Side-chain substitutions in a minibinder against a phage tail assembly chaperone

A binder for this site on a phage tail assembly chaperone faced a mixed chemical problem. The target's helices displayed nonpolar and aromatic side chains among charged ones, while the neighboring strands offered hydroxyl groups and polar backbone. Burying nonpolar surface is generally favorable, but a polar group stripped of water needs a new partner, and a single small fold had to accommodate both.

The target sequence was: MNLNELRAAGGFIESALVRKEITWTRVPAGRKKAVSDTFQVFVRRNSFGAVERLFSAEGDQQSRNARYLAECIRLGETGEESLTYEQAYDLDPALGFLLLQAVGEVNRVEDAEKN

The starting minibinder, 94 residues long, was: SKEERIKNQEELLKIAEEVKENGLIDKYVEKLRKYLEEGKLFDAAAAFVLLLFVGDAKAVREADELLGDISPSEFEKFISYARDVNVNDVLALN

Here is the predicted structure of the unmutated complex.
Amino acid sequence: MNLNELRAAGGFIESALVRKEITWTRVPAGRKKAVSDTFQVFVRRNSFGAVERLFSAEGDQQSRNARYLAECIRLGETGEESLTYEQAYDLDPALGFLLLQAVGEVNRVEDAEKN
Amino acid sequence: SKEERIKNQEELLKIAEEVKENGLIDKYVEKLRKYLEEGKLFDAAAAFVLLLFVGDAKAVREADELLGDISPSEFEKFISYARDVNVNDVLALN
């Protein structure tokens, strides 16, 4: 096994993104009626180093959720736009959660226990 | 489906509004803290979802700080459980 063989076998997390559909419902400020939007986002698969960074001591003072979203969520028609940590931290809280669910769906390890 | 997601979110927003109107935000922050201490990570995820739909800046910050205190393995379980939280799980909290 060499690096080219390992790469061809899928041993490295590629930059390939998984498209996920988000439906976000909220009540805009000053309104009583809810508004819904449905749109596409892209989710990056975690690599070994990305997982390690989420739990590093250097990141302990940051929101783990916001770091996770900044690492994994991509925007734009082809996933070309990233979120900064600050942008992820400033998301609408319910929207942030909906994105977190999408990240969890893409990045879950195969569940050994049956659901 | 999109329609089911909208309906679920509208129900969550309604519950969240009732929580705010009845002064119950701190109650659910306390429930989140207790669930995390007891290792009841699914119930913790349901309480967290409710607090995010409430959207109170102080409560969201407190909830985020509480999640910063759990172990990496507990956090990964929490994320896995949060994937599956729905309206009924939030309603079962009370």

All structures were computed, and every gain or loss in binding was a model's judgment of the interface, with nothing measured. Each design was made from the running best and compared with it. Substitutions always refer to the binder.

The first design, Phe53Thr, gave a predicted loss. In the binder's third helix, the phenylalanine ring had rested against target Ala94, whereas threonine found no lasting partner. Binder Gln9 also lost touch with target Leu98. The small, polar side chain probably could not cover the surface that the ring had reached, and the starting design remained the running best.

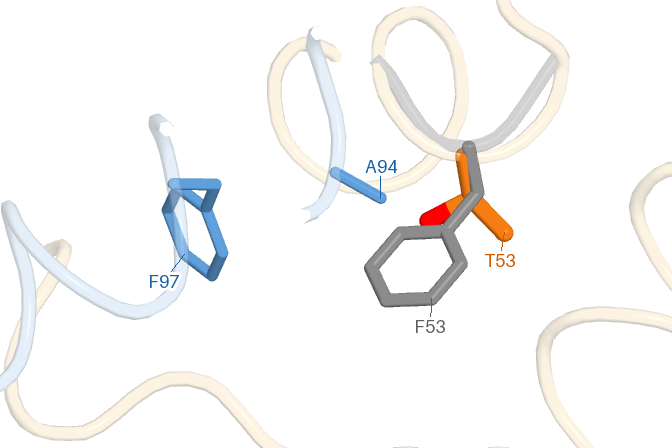
Phe53Thr is shown near target Ala94 and Phe97, with the old side chain in gray, the new one in orange and target residues in blue. Each close-up shows one of several predicted models, with close polar atoms joined by dashes; some don't hold up in repeat predictions, and the text doesn't count them.

Leu13Met + Pro72Leu also produced a predicted loss. Methionine kept leucine's contacts with target Thr25 and Arg26, and the new leucine in the fifth helix reached target Val51 as well as Phe55. Meanwhile, target Phe97 exchanged its contact with binder Phe48 for one with Phe53. The packing had apparently shifted, but neither substitution could be singled out as the cause.

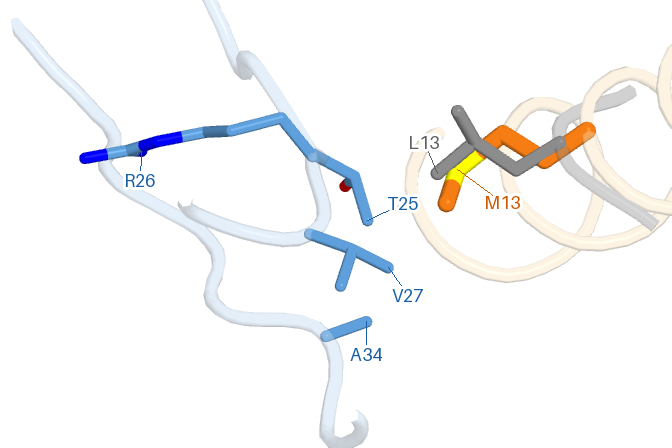
Leu13Met is shown with target Thr25, Arg26, Val27 and Ala34.

With Asp64Leu + Gly68Lys, both in the fourth helix, the predicted loss was large. The aspartate had hydrogen-bonded to target Ser63, and the glycine had only grazed target Arg64. Afterward, the binder could not be placed reliably. Leucine cannot make a side-chain hydrogen bond, and lysine would bring bulk and positive charge near an arginine, so either might have been responsible.

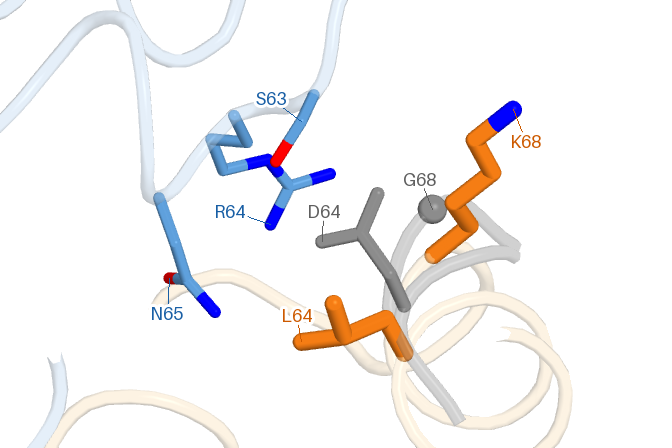
Asp64Leu + Gly68Lys is shown with target Ser63, Arg64 and Asn65.

Leu52Met brought a large predicted gain. Like leucine, methionine lay against target Pro93 and Phe97, but the backbone at this third-helix position now also formed a hydrogen bond with the backbone of target Ala94. Methionine is unbranched and flexible, and it may have let the main chains approach while keeping the nonpolar surface covered. This design became the running best.

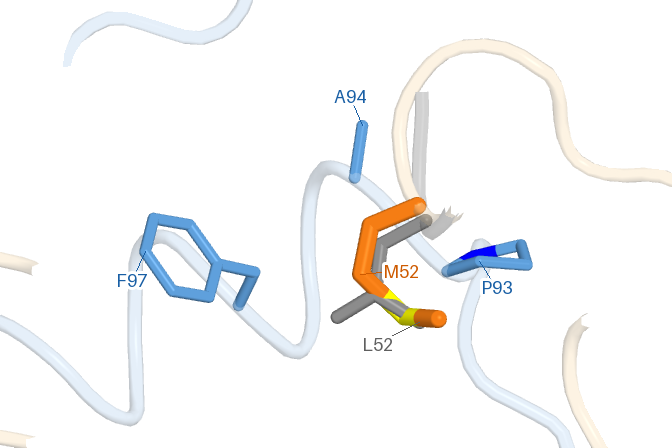
Leu52Met is shown beside target Pro93, Ala94 and Phe97.

Gln9Arg + Leu67Ala led to a large predicted loss. From the first helix, the glutamine had hydrogen-bonded to the backbone of target Thr23 and Thr25 and to the Thr25 side chain, while also touching target Leu98. The backbone of binder Leu67 had bonded to target Arg64. The variant had no dependable bound arrangement. Arginine probably could not reproduce the amide's pairing of donor and acceptor, although removing the leucine side chain could also have mattered.

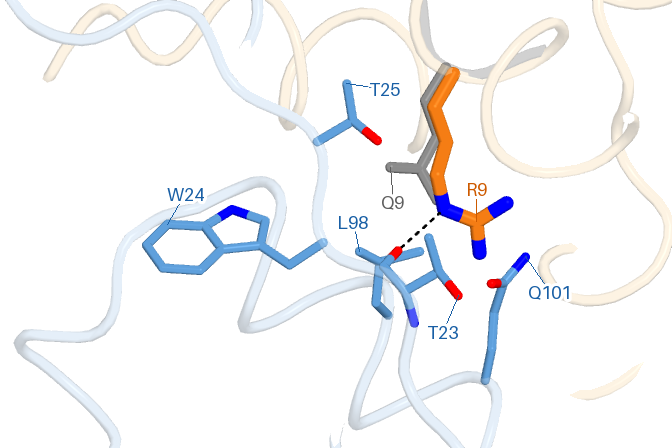
Gln9Arg is shown with target Thr23, Trp24, Thr25, Leu98 and Gln101.

Arg5Leu + Leu13Lys likewise caused a large predicted loss. The arginine had made a salt bridge with target Glu21 and a hydrogen bond with Thr23, but its replacement merely brushed Thr23. Lysine at position 13 gave up the contacts with target Thr25 and Arg26. Together, the substitutions seemed to loosen the first helix from the target's strand, and new contacts elsewhere, such as binder Glu10 with target Ala34, did not compensate.

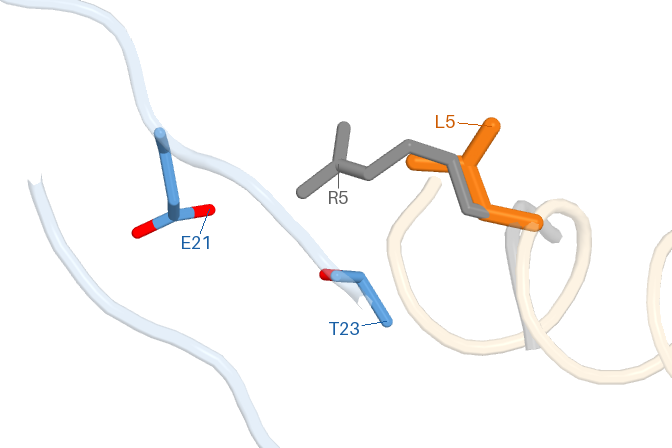
Arg5Leu is shown beside target Glu21 and Thr23.

Ile70Leu left predicted binding essentially unchanged and was not kept. This loop residue hydrogen-bonded to target Arg64 through its backbone both before and after. A main-chain interaction can often survive an exchange between similar side chains, which was the likely explanation here.

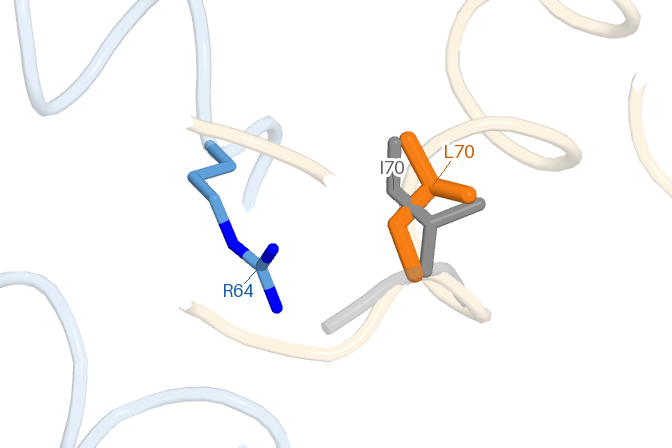
Ile70Leu is shown near target Arg64.

Lys2Leu + Phe48His yielded neither a predicted gain nor a loss. Binder position 2 moved its contact from target Thr38 to Thr23, and position 48 traded nonpolar contact with target Phe97 for a hydrogen bond to Asn65. Binder Glu76 gained a hydrogen bond to target Tyr68, while binder Ile6 parted from Thr23. These exchanges may have offset one another, and the running best stood.

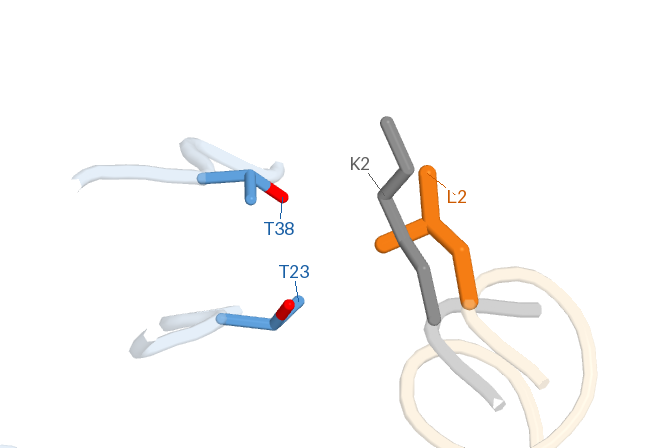
Lys2Leu is shown with target Thr23 and Thr38.

Arg83Glu, a charge reversal in the fifth helix, was also predicted to be neutral. Arginine had touched target Glu105 while lying near the like charge of target Arg108. Glutamate formed salt bridges with target Arg108 and Lys114, but now met a like charge in Glu105. With both signs present on this patch, the reversal probably exchanged one repulsion for another, and it was not retained.

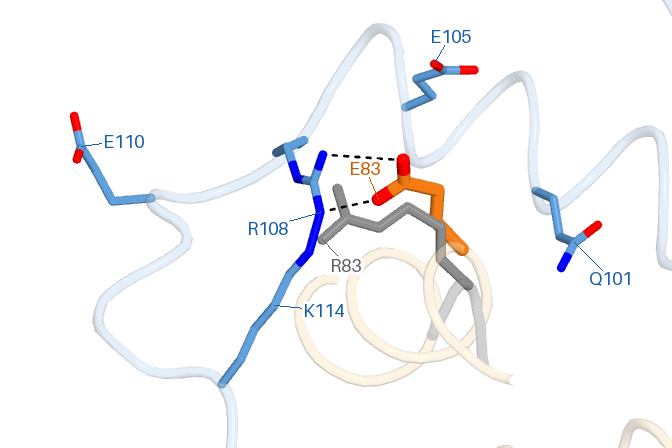
Arg83Glu is shown among target Gln101, Glu105, Arg108, Glu110 and Lys114.

For Leu13Gln + Phe53Trp, the result was a predicted loss. Glutamine touched target Arg26 and Val27, leaving the Thr25 that leucine had covered, while tryptophan kept the contact with target Ala94. Binder Glu76 also separated from target Phe55. Poorer nonpolar coverage of the strand was a plausible cause, though this design alone could not distinguish it from an effect of the larger ring.

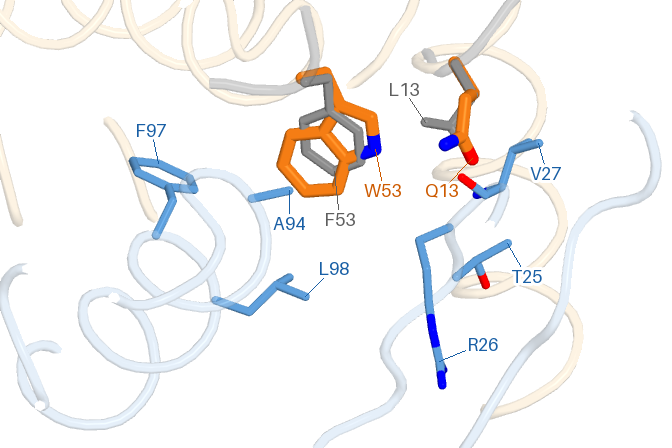
Leu13Gln + Phe53Trp is shown with target Thr25, Arg26, Val27, Ala94, Phe97 and Leu98.

Gln9Val + Glu10Met suffered a large predicted loss, and the binder's position on the target became uncertain. The glutamate had made only glancing contact with target Thr25 and Ala34, whereas the glutamine had supplied hydrogen bonds that valine cannot form. Both designs that replaced binder Gln9 had thus lost a well-defined interface. This suggested an anchoring role for the amide, although each carried a second substitution.

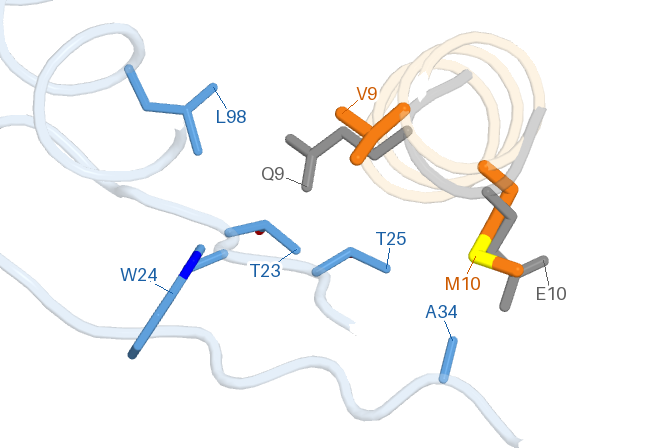
Gln9Val + Glu10Met is shown with target Thr23, Trp24, Thr25, Ala34 and Leu98.

Leu67Glu + Ile79Tyr registered a predicted loss. Tyrosine preserved the contact with target Leu100 and added a hydrogen bond to target Asn65. Position 67, however, lost its backbone hydrogen bond to target Arg64 and only skimmed Arg64 and Asn65, and binder Glu76 left target Phe55. Either the new charge or the bulkier ring might have disturbed the seating of the fourth and fifth helices.

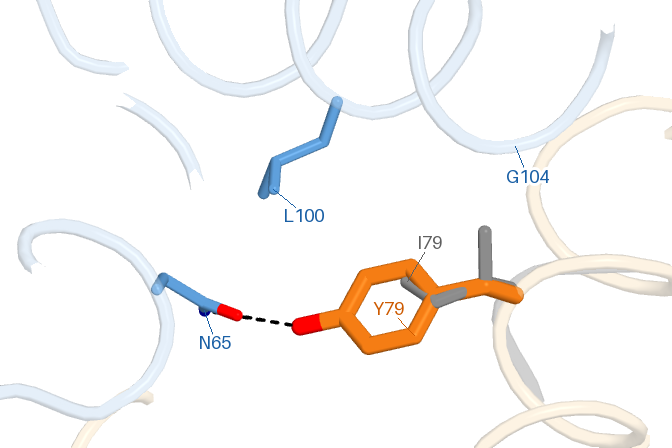
Ile79Tyr is shown near target Asn65, Leu100 and Gly104.

Met52Arg gave a predicted loss. Arginine retained the contacts with target Pro93 and Phe97 and even the backbone bond to Ala94, so that bond alone could not account for methionine's advantage. Elsewhere, binder Leu67 lost its bond to target Arg64, and binder Glu76 its contact with target Phe55. A longer, charged side chain was probably harder to accommodate against this nonpolar patch.

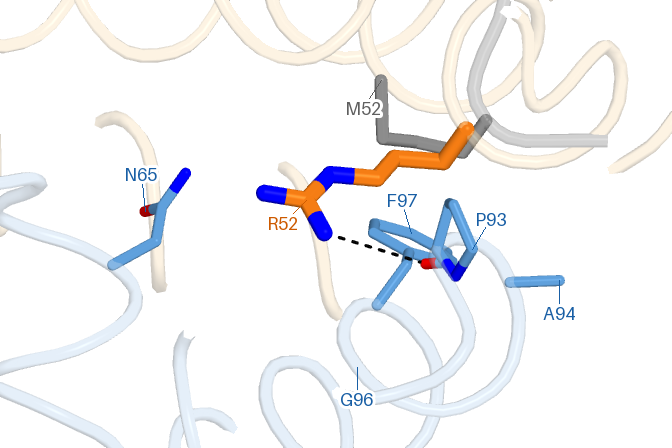
Met52Arg is shown with target Asn65, Pro93, Ala94, Gly96 and Phe97.

Phe53Trp + Ser80Glu made no appreciable difference to predicted binding and was set aside. Tryptophan touched target Ala94 and also Leu98, which binder Gln9 ceased to contact. The serine had been marginally within reach of target Glu110, and glutamate found no regular partner. A larger aromatic ring therefore seemed tolerable at position 53, pointing to Leu13Gln as the likelier source of the loss in the earlier tryptophan design.

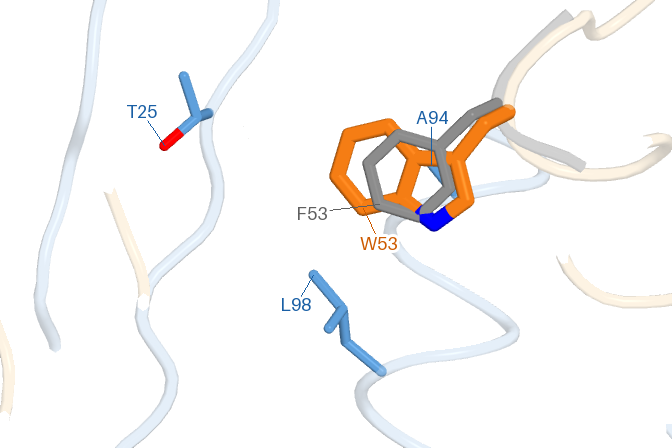
Phe53Trp is shown beside target Thr25, Ala94 and Leu98.

Met52Val + Arg61Trp came out as a predicted loss. Valine touched target Pro93, Ala94 and Phe97 but lacked the backbone hydrogen bond, while position 61 stayed at the fringe of target Tyr89 with either side chain. The second substitution prevented a firm assignment, but valine and leucine, both branched, had each gone without the bond seen with unbranched methionine and arginine.

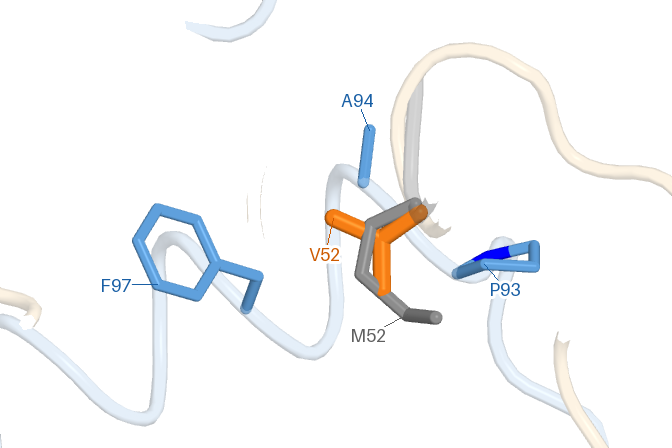
Met52Val is shown beside target Pro93, Ala94 and Phe97.

Val49Ala + Arg83Ala produced a predicted gain. Alanine at position 49 still met target Phe97. At position 83, alanine lay against target Gln101, Gly104 and Glu105, with no charge to oppose Arg108. Binder Ser80 now hydrogen-bonded through its backbone to target Arg108 and also bonded to the backbone of target Val109. A small neutral residue may have suited a patch where both arginine and glutamate met repulsion, though neither alanine was tested alone. Both joined Met52 in the new running best.

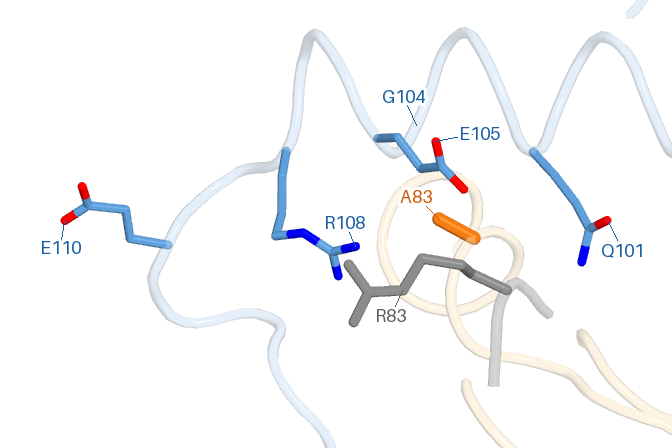
Arg83Ala is shown among target Gln101, Gly104, Glu105, Arg108 and Glu110.

On that background, Ile79Met had little predicted effect and was not adopted. Methionine contacted target Tyr68 and Leu100, as isoleucine had. Nearby, binder Gly68 gained a backbone bond to target Arg64, while other contacts lapsed, including that of binder Ala83 with target Gln101. The position appeared to accept either nonpolar shape.

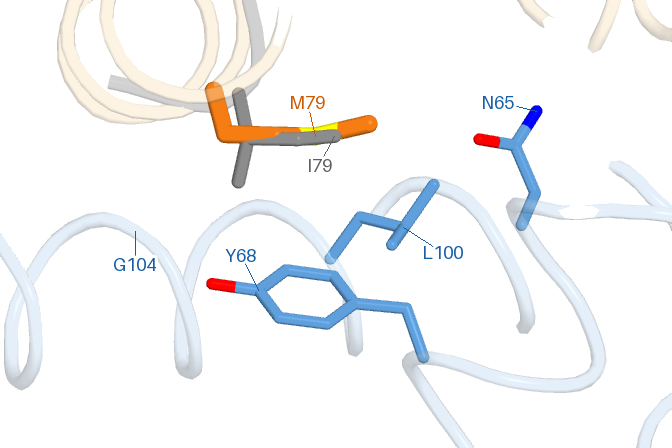
Ile79Met is shown with target Asn65, Tyr68, Leu100 and Gly104.

Ile6Asn was predicted to bind about as well as the running best, which stayed in place. Isoleucine had leaned against target Thr23 and Ser36, whereas asparagine hydrogen-bonded to target Thr25 and Ser36. On these hydroxyl-rich strands, the new bonds may have just repaid the lost packing and the cost of removing water from the amide.

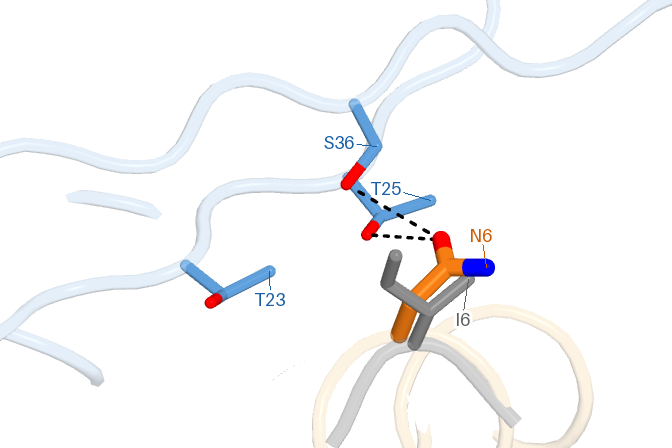
Ile6Asn is shown near target Thr23, Thr25 and Ser36.

Leu67Tyr brought no clear predicted change and was not carried forward. The backbone hydrogen bond to target Arg64 persisted. Surrounding contacts shifted in both directions, with binder Glu76 moving from target Phe55 to Val51, for example. As at position 70, the interaction belonged to the main chain, and another large, uncharged residue seemed able to support it.

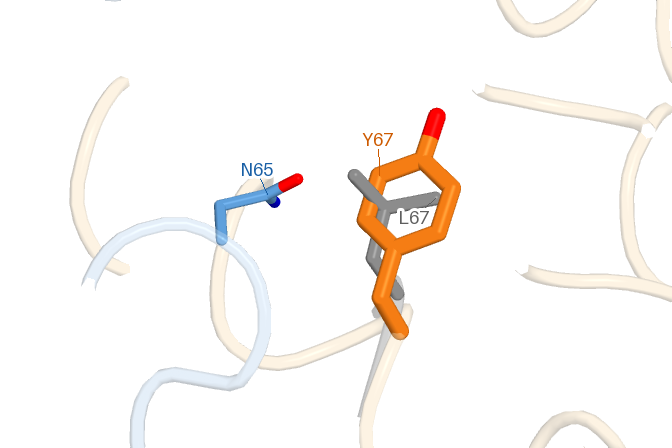
Leu67Tyr is shown near target Asn65.

The best design overall was therefore Val49Ala + Leu52Met + Arg83Ala, which showed a large predicted gain over the start and a confidently modelled interface.

Its sequence was: SKEERIKNQEELLKIAEEVKENGLIDKYVEKLRKYLEEGKLFDAAAAFALLMFVGDAKAVREADELLGDISPSEFEKFISYAADVNVNDVLALN

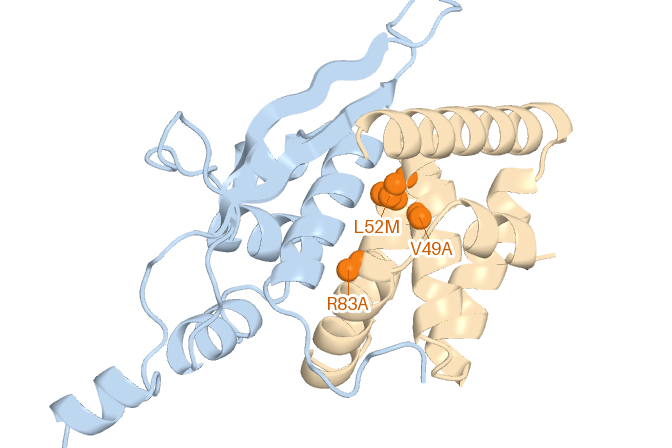
The whole final complex is shown with the target in pale blue, the binder in pale orange and the side chains that differ from the start as orange spheres.

Along the target's strands, the predictions favored keeping binder Gln9 for hydrogen bonds to target Thr23 and Thr25, Arg5 for a salt bridge to target Glu21, and Leu13 to cover target Thr25 and Arg26, although this evidence came from paired substitutions. Against target Pro93, Ala94 and Phe97, they favored flexible, nonpolar methionine at binder position 52 and an aromatic ring at 53, with alanine sufficient at 49. Near target Ser63 and Arg64, they favored retaining binder Asp64 and Gly68 and the backbone bonds from positions 67 and 70. In the fifth helix, a medium nonpolar residue suited position 79, and a small neutral one at 83, together with Ala49, suited the mixed charges of target Glu105 and Arg108.

Binder positions 2, 6, 48 and 70 tolerated the alternatives tried. The predictions argued against a small polar residue at 53 and against positive charge or branching at 52. Less directly, they disfavored polar residues at 13, an acid at 67 alongside a bulky ring at 79, and removal of the hydrogen-bonding side chains at 5, 9 and 64. An added hydrogen bond or salt bridge did not by itself ensure a predicted gain, and the favored side chains were those whose size and charge also appeared to fit their surroundings.